Engineer: The target is a DUF951 domain-containing protein from Bacillota, possibly just one domain of it. Its sequence is: MKFHIGDVVEMKKKHPCGSFEWEIWRMGADFGIKCLGCGRKVMIPRSKFEKSVKKIVKCIQPEDLEKPADK

The starting binder is a nanobody, numbered sequentially along its chain: QVQLAESGGGLVQAGGSLRLSCAASGRGFHILAMGWFRQAPGKERDFVAGIIWASDSTYYADSVKGRFTITRDNYKNTLYLQMDSLKPEDTAVYYCKGIIYDTSRGSTYDVWGQGTLVTVSS

Modelled complex:
Amino acid sequence: MKFHIGDVVEMKKKHPCGSFEWEIWRMGADFGIKCLGCGRKVMIPRSKFEKSVKKIVKCIQPEDLEKPADK
Amino acid sequence: QVQLAESGGGLVQAGGSLRLSCAASGRGFHILAMGWFRQAPGKERDFVAGIIWASDSTYYADSVKGRFTITRDNYKNTLYLQMDSLKPEDTAVYYCKGIIYDTSRGSTYDVWGQGTLVTVSS
Repeated sequence: MKFHIGDVVEMKKKHPCGSFEWEIWRMGADFGIKCLGCGRKVMIPRSKFEKSVKKIVKCIQPEDLEKPADK
Repeated sequence: QVQLAESGGGLVQAGGSLRLSCAASGRGFHILAMGWFRQAPGKERDFVAGIIWASDSTYYADSVKGRFTITRDNYKNTLYLQMDSLKPEDTAVYYCKGIIYDTSRGSTYDVWGQGTLVTVSS
């Protein structure tokens, strides 16, 4: 599974705030992720992050910015 | 619902500068990305510049590279476009676009501003 900074992922386990969705703000040996339910930022090891992800729910690409309007 | 409000448009002489702002307001949201588009009379709405909010990575249309600078203020939820060395060809309505995560719905959606007119006279 390939990740990018700015992606929204669904985690296998719910955060105490009730949300499953997190935004990636840092990648590397540790991942920086932000809970999109409450805004909490955490750092976790890459291997732990990859085991915890259920799926990528939004992948922000340069082409998403470059589209003029939806049809 | 998130709303985008553009400001800073106006009339300027060729070679001049303007700074556009776009403020995002609302409850329970996170900005994933924002950008500027423009639409000249009789033309399609074209991409100008964009930013990935989390990484602060910026992207520019070839026609504006070196003249325009996109920036953001994360505290104010505000996007900026500094436009320098303006040309008559830059005359257009400039639109702010946001890619927004809605915290209450747990979903992502696009939102557009109403636009701000930039006129560059020769």

Where does it sit?

Analyst: On a surface of strands, loops and helix that includes the target's Val8, Trp25, Leu36, Ile60, Pro62 and Leu65. All three binder CDR loops and some framework residues take part. Every structure and change in binding here is computed, not measured.

Engineer: For binding, is the Leu32→Arg/Gly106→Tyr/Thr108→Ser candidate an upgrade or a downgrade?

Analyst: A large predicted downgrade, with no reliable placement on the target. Leu32 in CDR1 rests against the target's Val8 and Ile60, which may suit a charged arginine poorly. The two CDR3 replacements, near the target's Glu21 and Lys58, could also contribute.

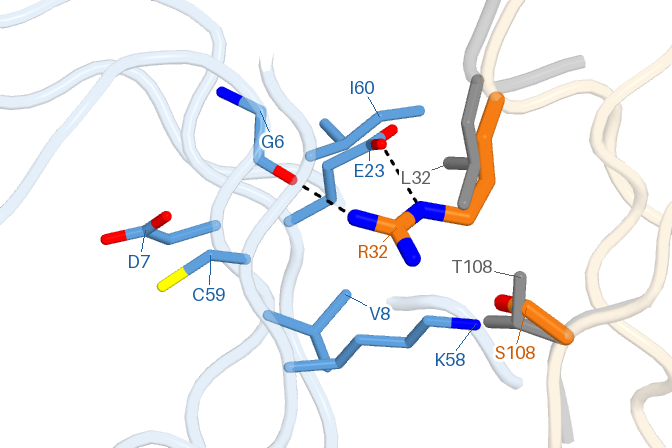
Leu32→Arg and Thr108→Ser near the target's Val8, Lys58 and Ile60, with old side chains gray, new ones orange and target residues blue. Dashes in these pictures mark polar contacts in a single prediction; the text counts only contacts that most of the models share.

Engineer: Does Ile31→Asp/Ile52→Ser/Tyr101→Gly help or hurt?

Analyst: It is predicted to hurt badly, leaving the pose uncertain. Ile52 in CDR2 covers the target's Ile60 and Leu65, while Tyr101 in CDR3 meets its Glu21 and Leu36. Shrinking both probably sacrifices packing, and Asp31 may be repelled by the target's Glu23.

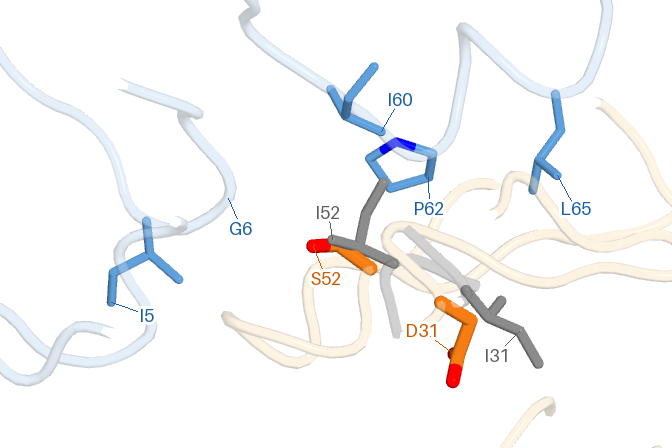
Ile52→Ser and Ile31→Asp, with the target's Ile60, Pro62 and Leu65.

Engineer: If we swap in Lys97→Gln, does the binder hold on any differently?

Analyst: Yes, its predicted hold is far weaker. Lys97 in CDR3 hydrogen-bonds to the backbone of the target's Asp64 and Lys67. No dependable pose emerges with glutamine, suggesting that lysine's reach or charge matters.

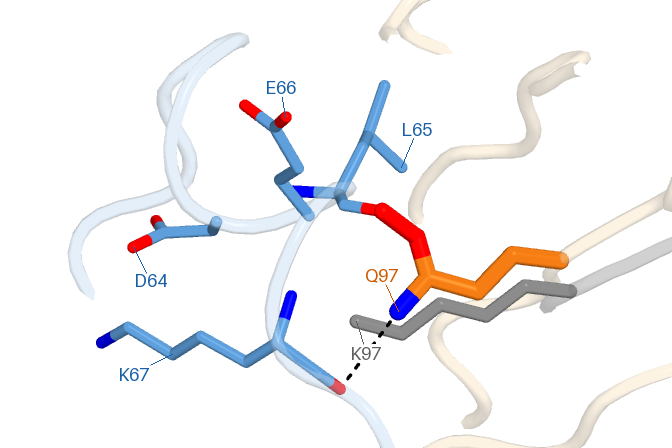
Lys97→Gln beside the target's Asp64 and Lys67.

Engineer: Is Thr103→Tyr an upgrade or a downgrade?

Analyst: A predicted downgrade. Thr103 in CDR3 hydrogen-bonds to the target's Leu36 backbone and lies against its Gly37. A large ring may fit poorly there, though the resulting pose is too uncertain to tell.

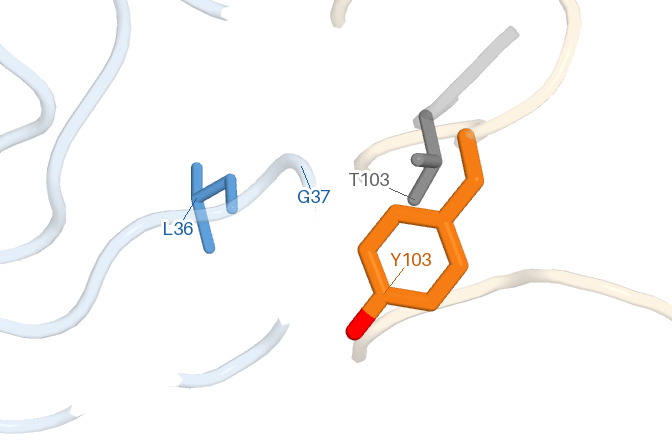
Thr103→Tyr beside the target's Leu36 and Gly37.

Engineer: Does Leu32→Tyr/Met34→Glu/Asp110→Asn help or hurt?

Analyst: It hurts greatly in the prediction, with no convincing pose. Asn110 in CDR3 removes a like charge near the target's Asp70, but Tyr32 may crowd its Val8 and Ile60. Met34 only grazes the target and usually faces the nanobody's core, where glutamate could be disruptive.

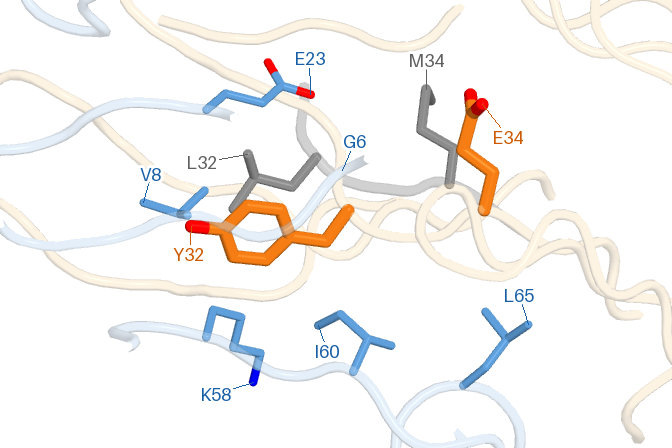
Leu32→Tyr and Met34→Glu, with the target's Val8, Ile60 and Leu65.

Engineer: With Ile51→Pro/Lys97→Tyr/Asp110→Leu, does the hold change?

Analyst: Yes, the modelled hold weakens and the placement becomes unreliable. Lysine's bonds to the target backbone are again given up, and proline may distort the start of CDR2. The effect of Leu110 can't be separated out.

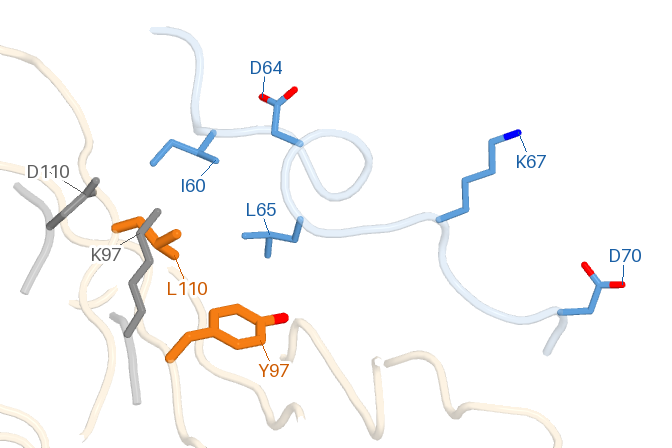
Lys97→Tyr and Asp110→Leu near the target's Asp64, Lys67 and Asp70.

Engineer: Is Ile51→Arg/Ala54→Thr/Gly106→Asn an upgrade or a downgrade?

Analyst: A computed downgrade, without a trustworthy pose. Ala54 in CDR2 sits against the target's Trp25, where a branched side chain may lack room. Ile51 and Gly106 make little contact, so any harm there may come through the binder's own shape.

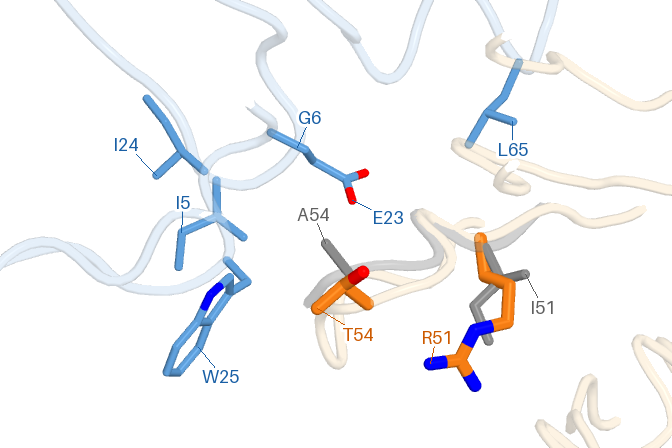
Ala54→Thr and Ile51→Arg laid onto the earlier pose, with the target's Trp25 and Leu65.

Engineer: Does Ser55→Gly/Tyr59→Gln/Asp110→Leu help or hurt?

Analyst: It is predicted to help, and becomes the best design so far. Leu110 trades the like charge near the target's Asp70 for packing against its Ala69, plausibly easing repulsion. In CDR2, Gln59 keeps the target's Pro62 and exchanges Leu65 for Glu63, while Gly55 almost lets go of Ile5. The binder's Ile52 also moves from Leu65 toward Gln61 and Pro62. No single replacement can take the credit.

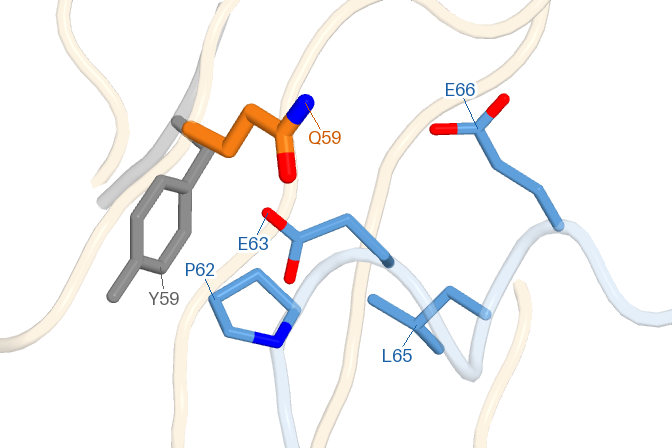
Tyr59→Gln beside the target's Pro62, Glu63 and Leu65.

Engineer: If we add Gly55→Pro/Gln59→Tyr/Tyr101→Arg, does it hold on differently?

Analyst: Yes, it is expected to lose much of its hold, and the pose is unresolved. Arginine could pair with the target's Glu21, but it removes the ring lying against Leu36. Pro55 may also strain CDR2, and Tyr59 reverses a retained replacement.

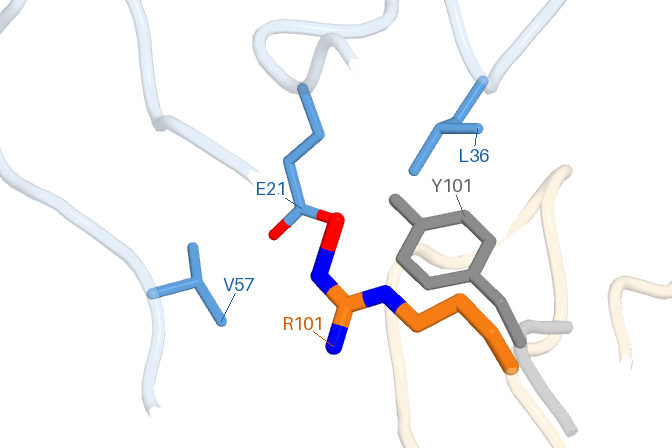
Tyr101→Arg near the target's Glu21, Leu36 and Val57.

Engineer: Is Gly35→Ile/Gly50→Tyr/Ala54→Trp an upgrade or a downgrade?

Analyst: A steep predicted downgrade, with no credible placement. Both glycines lie near the target's Leu65, and Ala54 fits against its Glu23 and Trp25. Enlarging all three probably overfills the available space.

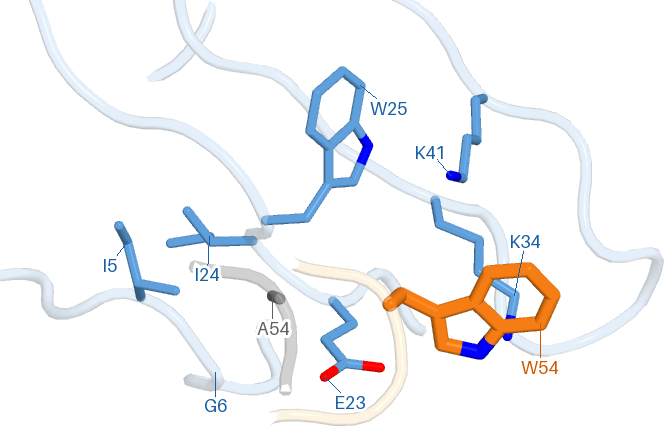
Ala54→Trp near the target's Glu23 and Trp25.

Engineer: Does Thr58→Leu/Ile99→Gln/Thr103→Ile help or hurt?

Analyst: It helps predicted binding and is carried forward. In CDR3, Ile99 lies against the target's Asp64 and Leu65, whereas Gln99 hydrogen-bonds to the backbone of Lys58 and Ile60 and packs against Cys59 and Ile60. An amide can both donate and accept hydrogen bonds, which suits exposed backbone. The two threonines make only faint contact by now, and their replacements make no steady contact. The pose also shifts, adding a salt bridge from framework Arg45 to the target's Glu66, so Gln99 is a plausible contributor but an unproven one.

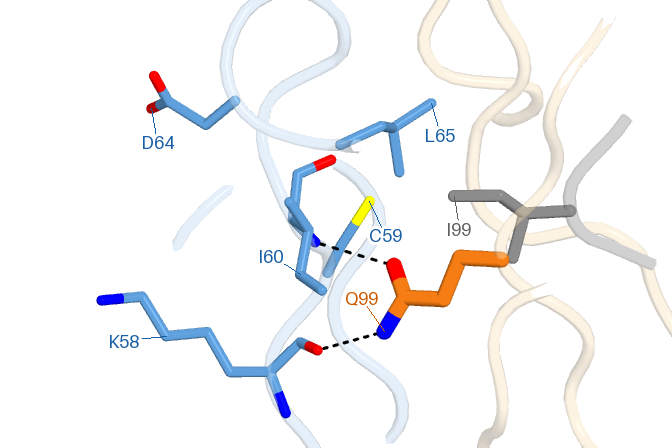
Ile99→Gln with the target's Lys58, Cys59 and Ile60.

Engineer: With Gly50→Asp/Ile52→Ala/Gly55→Gln, is the hold any different?

Analyst: Yes, the computed hold drops sharply, and no pose is dependable. Ile52 now spans the target's Ile5, Cys59 and Pro62, which alanine is probably too short to do. Asp50 also puts a charge near that proline.

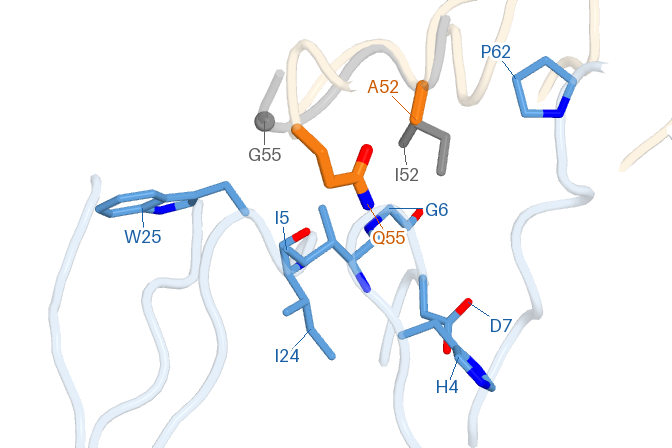
Ile52→Ala and Gly55→Gln laid onto the earlier pose, near the target's Ile5 and Pro62.

Engineer: Is Leu32→Gln an upgrade or a downgrade?

Analyst: A predicted upgrade, giving the best design so far. Leucine packs against the target's Val8 and Cys59. Glutamine keeps Val8 and adds hydrogen bonds to the backbone of Gly6 and Val57. The binder's His30 also exchanges a bond to the target's Leu36 backbone for one to Glu23. This lone replacement suggests that the spot rewards a slim, neutral side chain with a polar tip.

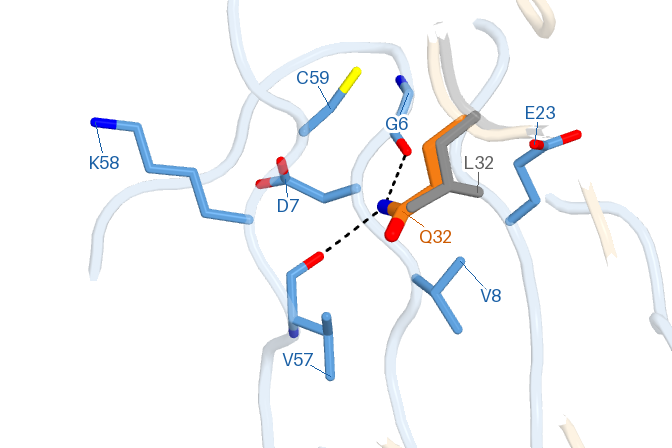
Leu32→Gln among the target's Gly6, Val8 and Val57.

Engineer: Does Gly55→Asp/Tyr101→Phe/Thr108→Ser help or hurt?

Analyst: It is predicted to help, so all three stay. Asp55 restores packing on the target's Ile5, while Ser108 loosens contact with its Val57. Tyr101 has already lost its hydrogen bond to the target's Glu21, and phenylalanine keeps the same contacts with Val8, Glu21, Leu36 and Val57. The hydroxyl seems dispensable, but the contacts don't settle where the gain comes from.

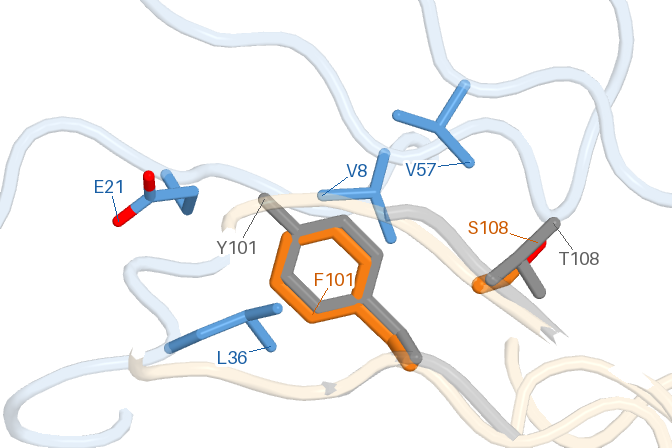
Tyr101→Phe and Thr108→Ser, with the target's Val8, Leu36 and Val57.

Engineer: If we swap in Gly35→Thr/Ala54→His/Ser108→Leu, does the hold change?

Analyst: Yes, the modelled hold is much poorer, with an uncertain placement. All three add bulk, and histidine may crowd the target's Glu23 and Trp25, as is plausible for threonine and tryptophan at the same position.

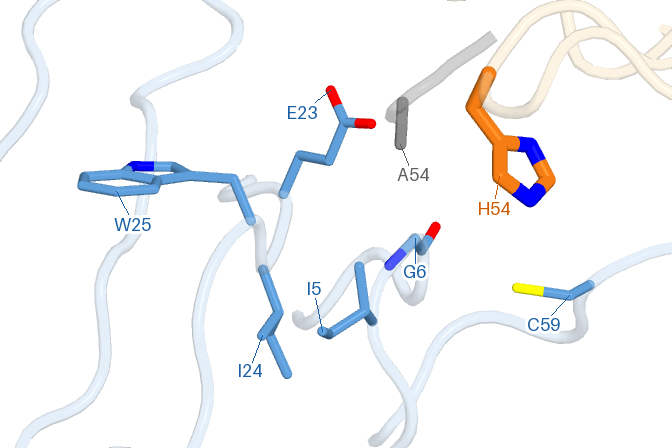
Ala54→His beside the target's Glu23 and Trp25.

Engineer: Is Gln32→Arg/Ile52→Leu/Leu110→Asp an upgrade or a downgrade?

Analyst: A major predicted downgrade, lacking a reliable pose. Arginine may not reproduce glutamine's backbone bonds, and Leu52 changes the shape presented to the target's Ile5 and Pro62. Leu110 now rests on the target's Ile60, an unlikely partner for aspartate.

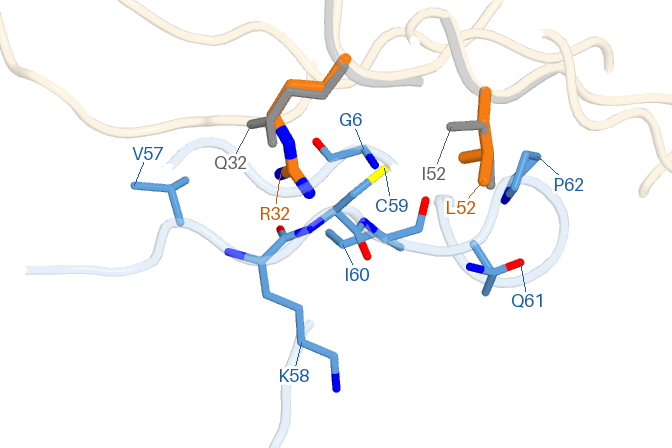
Gln32→Arg and Ile52→Leu laid onto the earlier pose, near the target's Gly6, Val57 and Pro62.

Engineer: Does Ala33→Leu/Gly50→Leu/Ile52→Glu help or hurt?

Analyst: It hurts predicted binding severely, and the pose is in doubt. Glu52 brings charge to the target's nonpolar Ile5 and Pro62. The leucines may be too large where the binder's Ala33 and Gly50 just brush the target's Ile60 and Pro62, respectively.

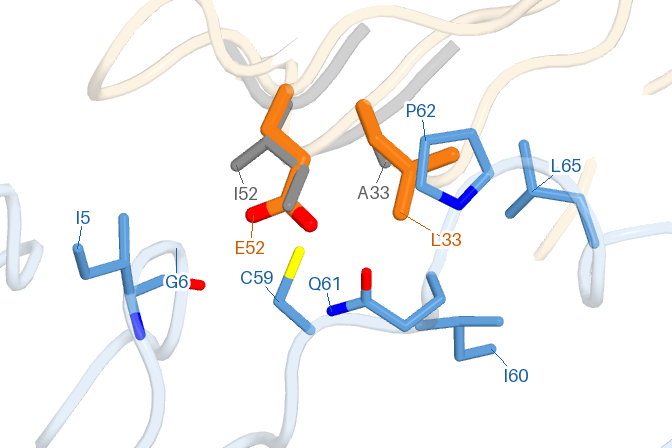
Ile52→Glu and Ala33→Leu laid onto the earlier pose, with the target's Ile5, Ile60 and Pro62.

Engineer: With His30→Arg/Gln59→Ser/Ser107→Trp, does it hold on differently?

Analyst: Yes, it is expected to hold far less well, with no convincing placement. Gln59 now hydrogen-bonds to the target's Gln61 and Glu63 backbone, probably beyond serine's reach. Arg30 may disturb histidine's fit at the target's Glu23, and Trp107 adds bulk near its Val57.

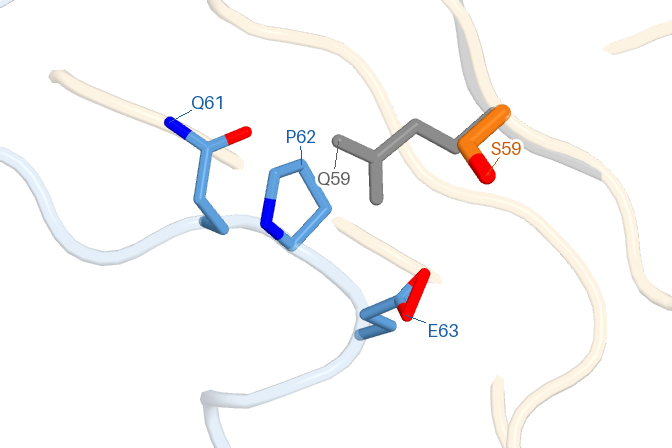
Gln59→Ser beside the target's Gln61, Pro62 and Glu63.

Engineer: Which design is best overall?

Analyst: The one carrying Leu32→Gln/Ser55→Asp/Thr58→Leu/Tyr59→Gln/Ile99→Gln/Tyr101→Phe/Thr103→Ile/Thr108→Ser/Asp110→Leu. It is predicted to bind far better than the start, with a confidently modelled interface. Its sequence is: QVQLAESGGGLVQAGGSLRLSCAASGRGFHIQAMGWFRQAPGKERDFVAGIIWADDSLQYADSVKGRFTITRDNYKNTLYLQMDSLKPEDTAVYYCKGQIFDISRGSSYLVWGQGTLVTVSS

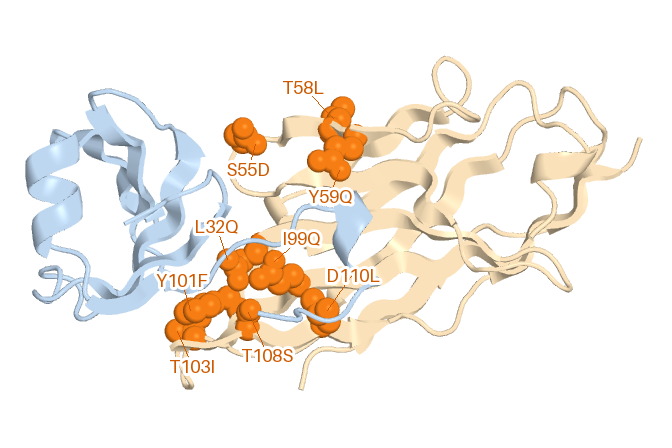
The whole final complex, with the target pale blue, the binder pale orange and side chains that differ from the start as orange spheres.

Engineer: What does this target want from a binder?

Analyst: The predictions favor polar side chains that reach its backbone: the binder's Gln32 to Gly6 and Val57, Gln99 to Lys58 and Ile60, Gln59 to Glu63, and Lys97 to Leu65. The binder's His30 adds a side-chain bond to Glu23. Only positions 32 and 97 among these have support from single replacements.

Around those bonds, they favor nonpolar packing: the binder's Ile52 on the target's Ile5 and Pro62, Phe101 on Val8, Leu36 and Val57, and Leu110 on Ile60. Framework Phe37, Phe47 and Trp112 cover the target's stretch from Pro62 to Glu66.

They disfavor replacing Lys97. With less certainty, since the replacements come in groups, they also disfavor changing Ile52, losing the ring at 101, putting arginine or tyrosine at 32, and enlarging the binder's Ala33, Gly35, Gly50 or Ala54.